# A helical minibinder against a Streptomycetaceae Ig-like domain

A leucine sits at the start of a short loop in the target, an Ig-like domain-containing protein from Streptomycetaceae. Methionine, proline and glycine follow it, and the strands on either side carry acidic residues.

Target sequence: MTRSAARLAAPLLLALAAFGVATPAHADTTLTAGFGTGACTDDGLMPGKVNVDEFDCSAWASGGTGSYTYAFSGVVNATFRGYMSPDDGWGICNLGQHTTVEVTVTDSAGDTATAQTSFLCGEL

The binder has 71 residues, arranged as two helices joined by a loop.

Starting design: DDDDDDEIVKEVELALRKIMSEILEEIKKEMLKNLPKGESIKEVEKKLRNIGKPMNKILKEIKKELKKALQ

All structures and binding effects here are computed, and experiments would be needed to confirm them. Each mutant is made by substitution in the best binder design so far and compared with it. The starting design has no reliable placement on the target, so its residues have no assignable contacts.

## Polar positions on helix 2

The first mutant combines N50G and K60R in helix 2. Computed binding stays about the same, and neither substitution is kept. Gly50 finds no lasting partner, while Arg60 only grazes the target's Asp42, Gly122 and Leu124, probably too lightly to anchor the helix.

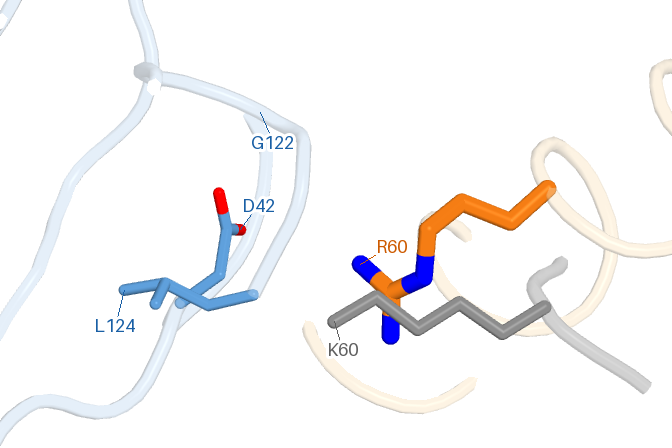
K60R is shown with target Asp42, Gly122 and Leu124, with the old side chain gray, the new one orange and target residues blue. Each close-up shows one of several predicted models, with close polar atoms joined by dashes; only those that persist from model to model count as bonds in the text.

K60V replaces the same lysine with a short, branched hydrophobic residue. The prediction is essentially unchanged, and the binder's position remains uncertain. Lys60 stays.

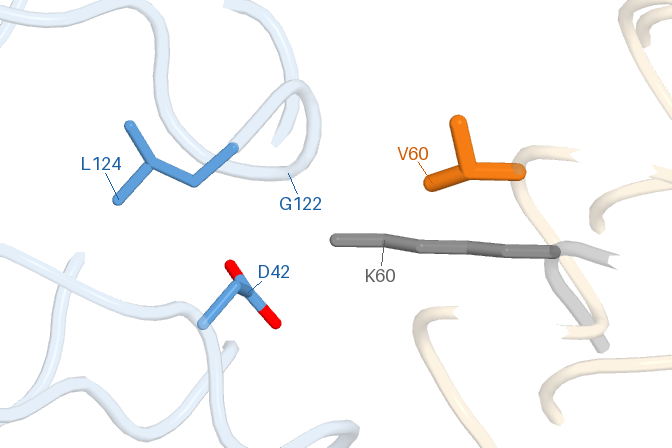
K60V is shown with target Asp42, Gly122 and Leu124.

## Along both helices

R17L exchanges a long, positive side chain in helix 1 for leucine. This mutant comes out behind in the prediction and is dropped. Leucine cannot offer arginine's side-chain hydrogen bonds or salt bridges, but neither design docks clearly enough to show a lost interaction.

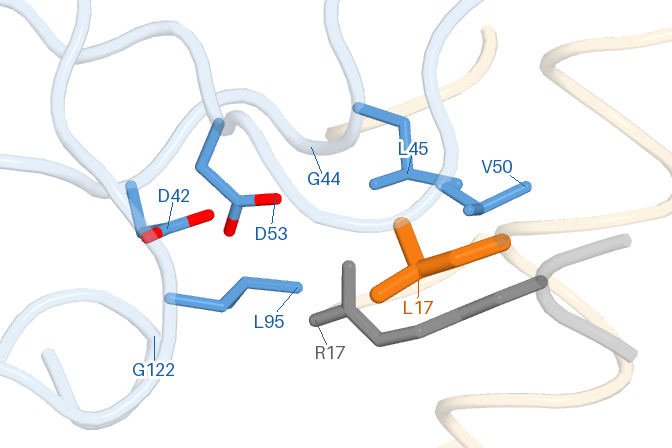
R17L is shown with target residues including Leu45, Val50, Asp53 and Leu95.

E25D shortens an acidic side chain in helix 1, and the accompanying K53Y puts an aromatic ring on helix 2. Computed binding goes down, so both are discarded. With no dependable placement before or after, contacts cannot explain the decline.

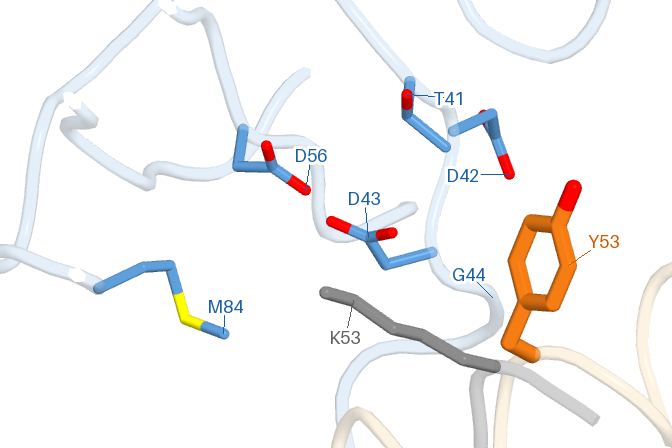
K53Y is shown with target residues including Asp42, Asp43, Gly44 and Met84.

The next mutant pairs L24H in helix 1 with N50P in helix 2. It is less likely to bind, by the model, and the starting design stands. Its placement is again unresolved. Histidine reduces hydrophobic surface and proline tends to disrupt a helix, so either could be responsible.

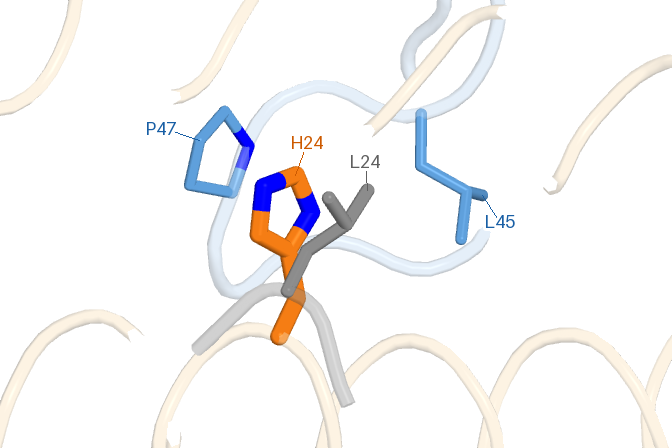
L24H is shown with target Leu45 and Pro47.

S21V replaces a small polar residue in helix 1 with a small hydrophobic one. It comes out ahead in the prediction and becomes the best design so far. The binder now has a defined position, with Val21 nestled against Leu45, Gly48, Lys49 and Val50 of the target loop. Valine's methyl groups probably suit this largely nonpolar patch better than serine's hydroxyl, which is costly to remove from water.

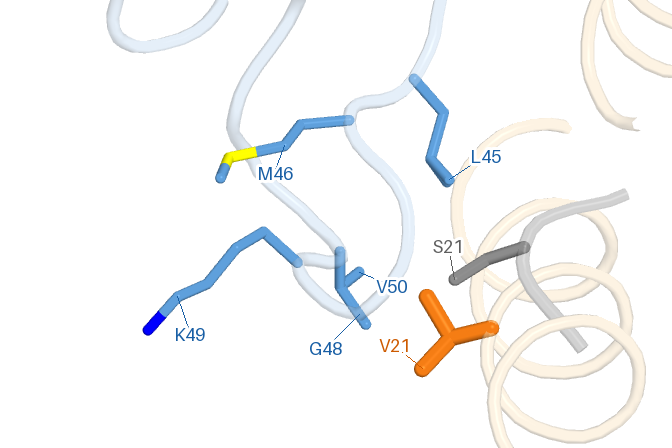
S21V is shown with target Leu45, Met46, Gly48, Lys49 and Val50.

## Helix 2 beside the target's acidic strand

K60H changes a lysine that now forms a hydrogen bond to the backbone of target Asp42. The substitution is predicted to be severely damaging and is not kept. The binder loses its defined placement, possibly because the shorter, mostly neutral histidine supplies neither the reach nor the charge suited to this acidic region.

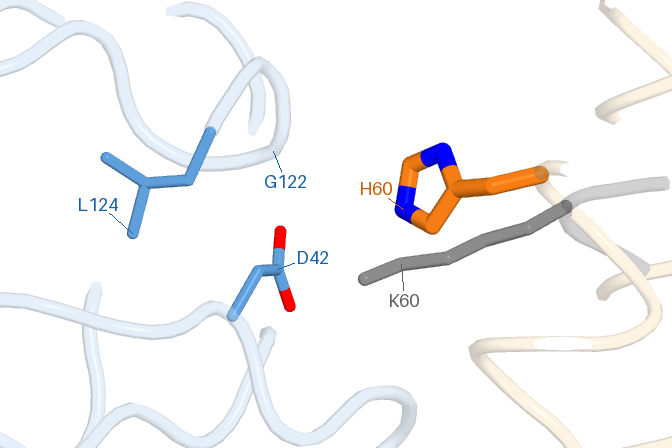
K60H is shown with target Asp42, Gly122 and Leu124.

N56H lies one helical turn away. Asn56 rests against target Asp43, Gly44 and Leu45, with hydrogen bonds to the backbones of Asp43 and Leu45. Computed binding goes up, and His56 is carried forward. It contacts target Asp42 and Gly122 and forms hydrogen bonds with Asp42 and the backbone of Leu124, apparently linking the strand to the target's C-terminal end.

Other contacts shift too. Binder Arg49 reaches target Asp43 and Met84, and binder Leu24 moves from target Pro47 to Leu45. Binder Val21 leaves target Lys49, and binder Lys60 gives up its bond to target Asp42, so that bond seems dispensable in this arrangement.

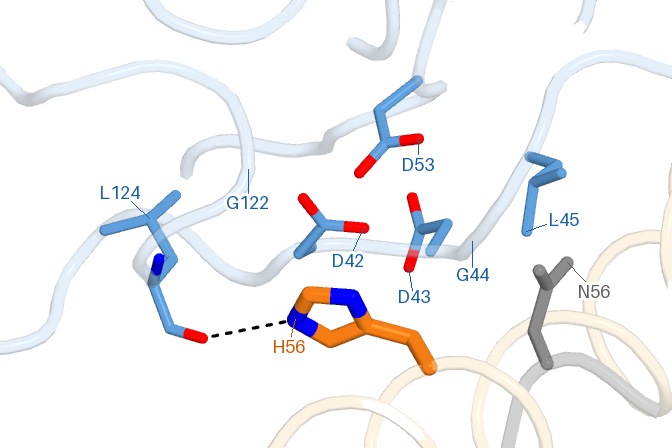
N56H is shown with target residues including Asp42, Asp43, Leu45, Gly122 and Leu124.

## The flanks of the target loop

L14M alters a helix 1 leucine that only brushes target Val50 and Asn51, while K68E reverses a helix 2 charge with no regular target partner. The pair is predicted to be advantageous, and both are kept. Met14 settles against target Val50, although binder Arg17 loses its packing there and binder Lys53 loses a backbone hydrogen bond with target Asp43. Flexible methionine may fit the loop better, but the charge reversal could also contribute.

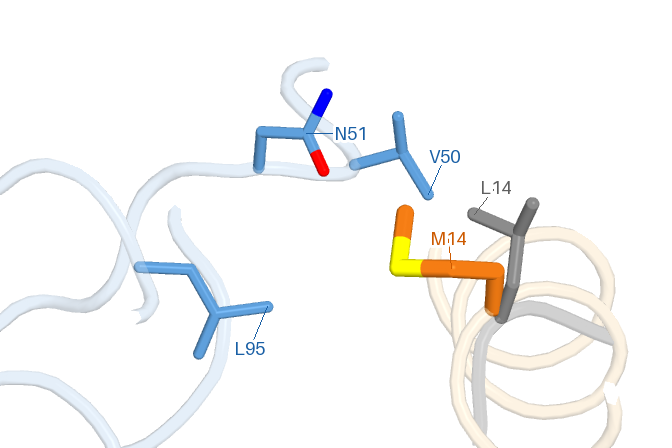
L14M is shown with target Val50, Asn51 and Leu95.

E45S and H56W come together in helix 2. Binder Glu45 lightly touches target Trp90, while His56 lies against target Asp42 and Gly122 and bonds to the backbone of Leu124. Computed binding goes down sharply, and the mutant is set aside. No reliable placement remains. Tryptophan may be too bulky for the histidine's niche, though an effect of E45S cannot be excluded.

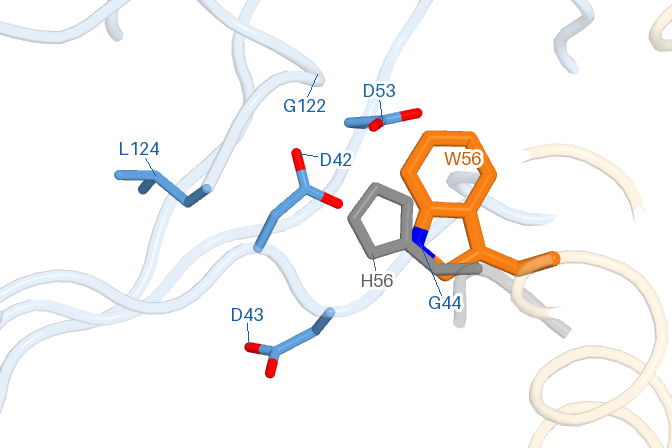
H56W is shown with target residues including Asp42, Gly122 and Leu124.

The next mutant combines the reversion M14L with R49M. Met14 contacts target Val50, and Arg49 lies along target Asp43, Met84 and Trp90 while forming a salt bridge with Glu54. The mutant comes out far behind in the prediction and is dropped.

Both new side chains keep the old packing partners, but the salt bridge disappears, as does the bond from binder His56 to target Leu124. New contacts from binder Glu45 to target Arg81 and Trp90, and from binder Lys46 to target Met84, do not compensate. Losing arginine's charge is a plausible cause, although the reversion may share the blame.

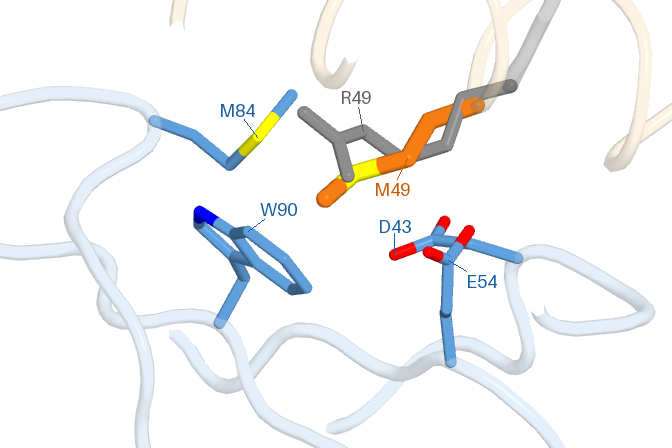
R49M is shown with target Asp43, Glu54, Met84 and Trp90.

M20F is made with E43D and K57E. Binder Met20 leans on target Leu45, whereas binder Glu43 and Lys57 have no persistent target contact. The mutant is more likely to bind, by the model, and all three substitutions enter the best design so far.

Phe20 still meets target Leu45, now joined by binder Leu59. Binder Leu24 regains target Pro47, and binder Val21 forms a backbone hydrogen bond with target Gly48. Binder Glu25 loses its own bond to that glycine, and binder Lys53 loses a salt bridge with target Asp43. The rigid ring may improve packing around the loop, but its effect is not separated from the other two changes.

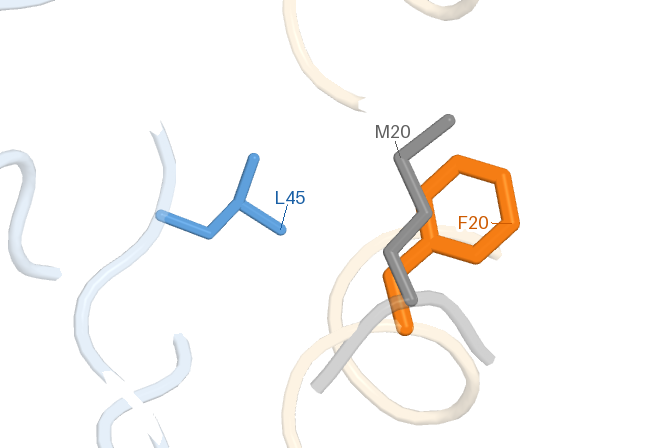
M20F is shown with target Leu45.

## Helix 1 and the rim of the site

E13L and E61Q each remove a negative charge. Glu13 only skims target Leu95, and Glu61 has no stable target partner. Computed binding goes down steeply, so neither is kept. Binder Leu13 and Lys10 now contact target Leu124, and binder Met55 reaches target Leu45. However, binder His56 loses target Asp42 and its bond to Leu124, and binder Arg49 leaves target Asp43. The added packing may pull the binder out of a better alignment.

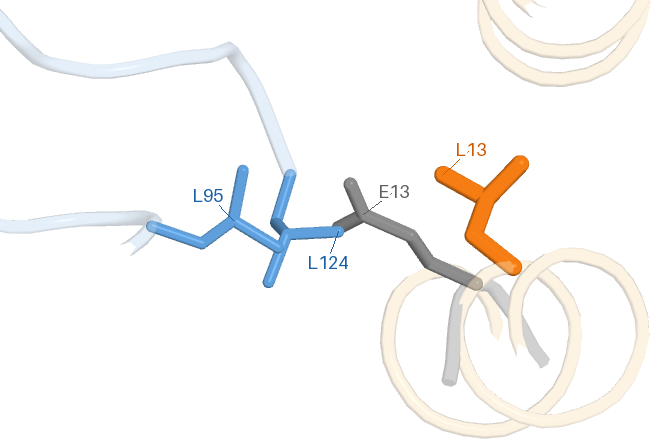
E13L is shown with target Leu95 and Leu124.

R17Y, L24F and G52N are made together. Arg17 lies across target Leu45, Val50 and Leu95, bonds to the backbones of Val50 and Val52, and forms a salt bridge with Asp53. Binder Leu24 contacts target Leu45 and Pro47, while binder Gly52 just reaches target Asp43, Gly44 and Leu45.

The combination is predicted to be highly damaging and is discarded. The binder no longer settles in a clear position. Tyrosine probably cannot reproduce arginine's polar network, and the larger residues at binder positions 24 and 52 may crowd the loop.

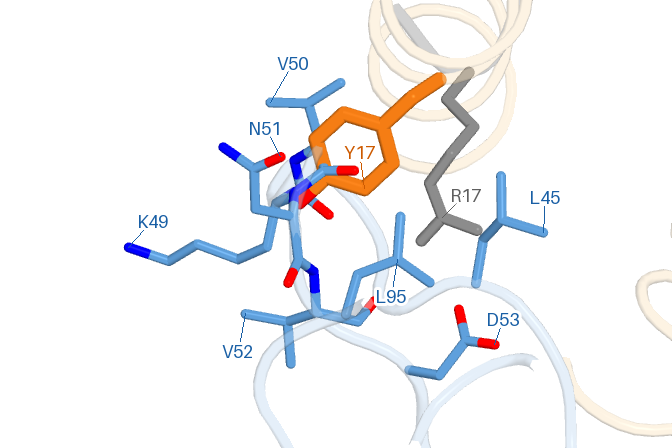
R17Y, laid onto the earlier design's pose, is shown with target residues including Leu45, Val50, Val52, Asp53 and Leu95.

I8F enlarges a helix 1 residue that makes no sustained target contact. It is predicted to be tolerated, without a gain, and Ile8 stays. Phenylalanine also finds no partner, which probably explains the neutral result.

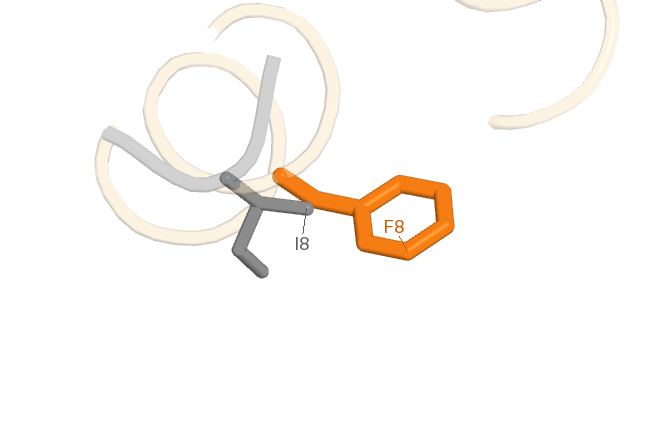
I8F is shown with no target residue close enough to draw.

E11D, K28M and K37G change two helix 1 residues and one in the binder's loop. Of these, only Lys28 steadily touches the target, at Pro47. The mutant is much less likely to bind, by the model, and is dropped. Met28 retains that contact and the other two stay unengaged, but binder Val21 loses its backbone bond with target Gly48. Aspartate's weaker helix preference, the lost charges or a looser loop could each disturb the fit.

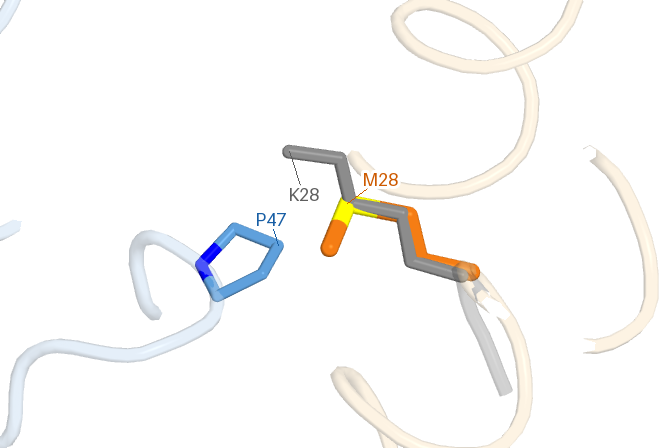
K28M is shown with target Pro47.

E13L and K28M are next combined, replacing the glutamate near target Leu95 and the lysine against target Pro47. This mutant comes out far behind in the prediction and is not kept. Its placement becomes uncertain. Both substitutions appeared in earlier large losses, which casts suspicion on each without separating them.

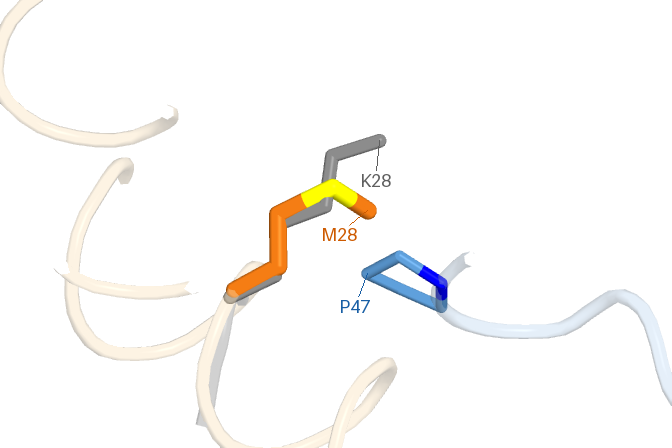
K28M, laid onto the earlier design's pose, is shown with target Pro47.

E61Q is now made alone, at a helix 2 position without a regular target partner. Computed binding holds level, and Glu61 stays. Gln61 does not engage the target either. This points to E13L as the likely source of the loss when those two were paired.

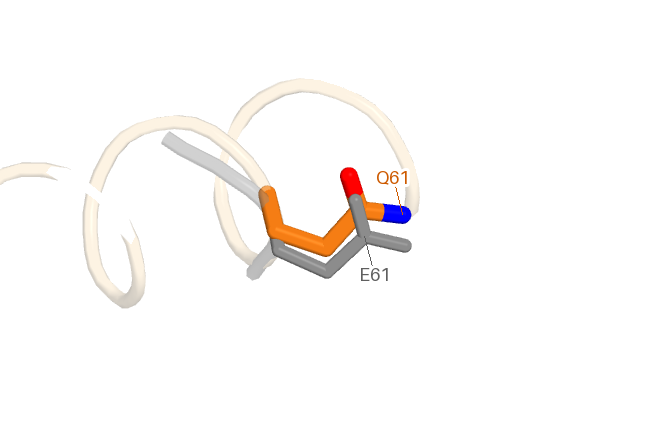
E61Q is shown with no target residue close enough to draw.

E13D keeps the negative charge but shortens the side chain that skims target Leu95. It is predicted to be damaging and is discarded. Asp13 has no lasting target contact, and binder Arg49 loses target Trp90. Binder Leu48 gains target Pro47, and binder Gly52 and Met55 engage target Leu45, without offsetting the loss. Since aspartate and leucine both fare poorly, glutamate's length and charge may matter together, although its faint contact does not explain why.

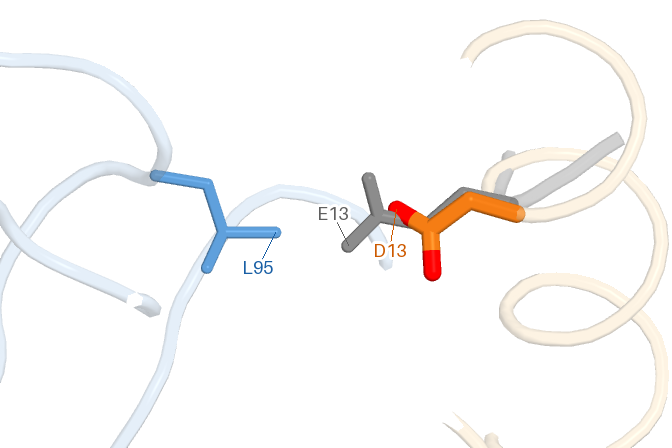
E13D is shown with target Leu95.

## The whole interface

The best design overall is the mutant that added M20F, E43D and K57E to S21V, N56H, L14M and K68E. It comes out far ahead of the start in the prediction, with a confidently modelled interface.

Final design: DDDDDDEIVKEVEMALRKIFVEILEEIKKEMLKNLPKGESIKDVEKKLRNIGKPMHEILKEIKKELKEALQ

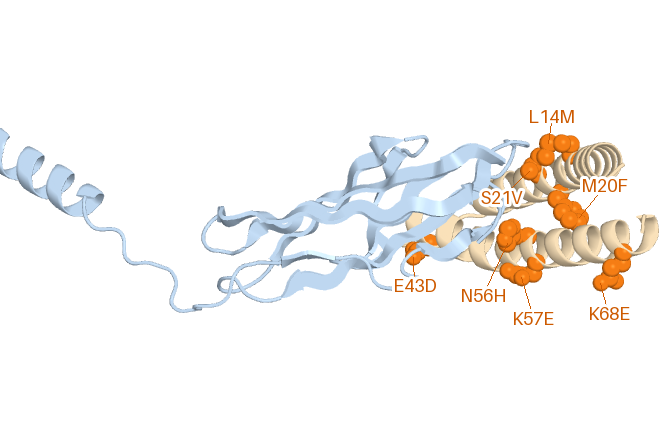
The final complex is shown with the target pale blue, the binder pale orange and the side chains that differ from the start as orange spheres.

The predictions favor a hydrophobic cradle around the target's Leu45 loop. A small nonpolar residue at binder position 21 has the clearest support, since valine alone gives the binder a defined placement. Binder Phe20, Leu24 and Leu59 complete the cradle, with Glu25 and Lys28 against target Gly48 and Pro47, respectively. Phe20 and Met14 are supported only as parts of combined changes, and Met14 is not among the final steady contacts.

Around that core, the predictions favor side chains that meet the target's acids and exposed backbone. Binder Arg17 pairs with target Asp53, binder Arg49 with target Glu54, and binder Lys63 with target Glu123. Histidine is preferred to asparagine at binder position 56, where it joins Lys60 in bonding to the backbone of target Leu124.

The predictions also favor keeping binder Glu13 and avoiding leucine at position 17 and histidine at 60. Less certainly, because the changes came in combinations, they argue against bulky tryptophan at 56, tyrosine at 17, and methionine in place of the positive residues at 28 and 49. Added hydrophobic contact appears to be a poor trade when it costs the hydrogen bonds and salt bridges around the loop.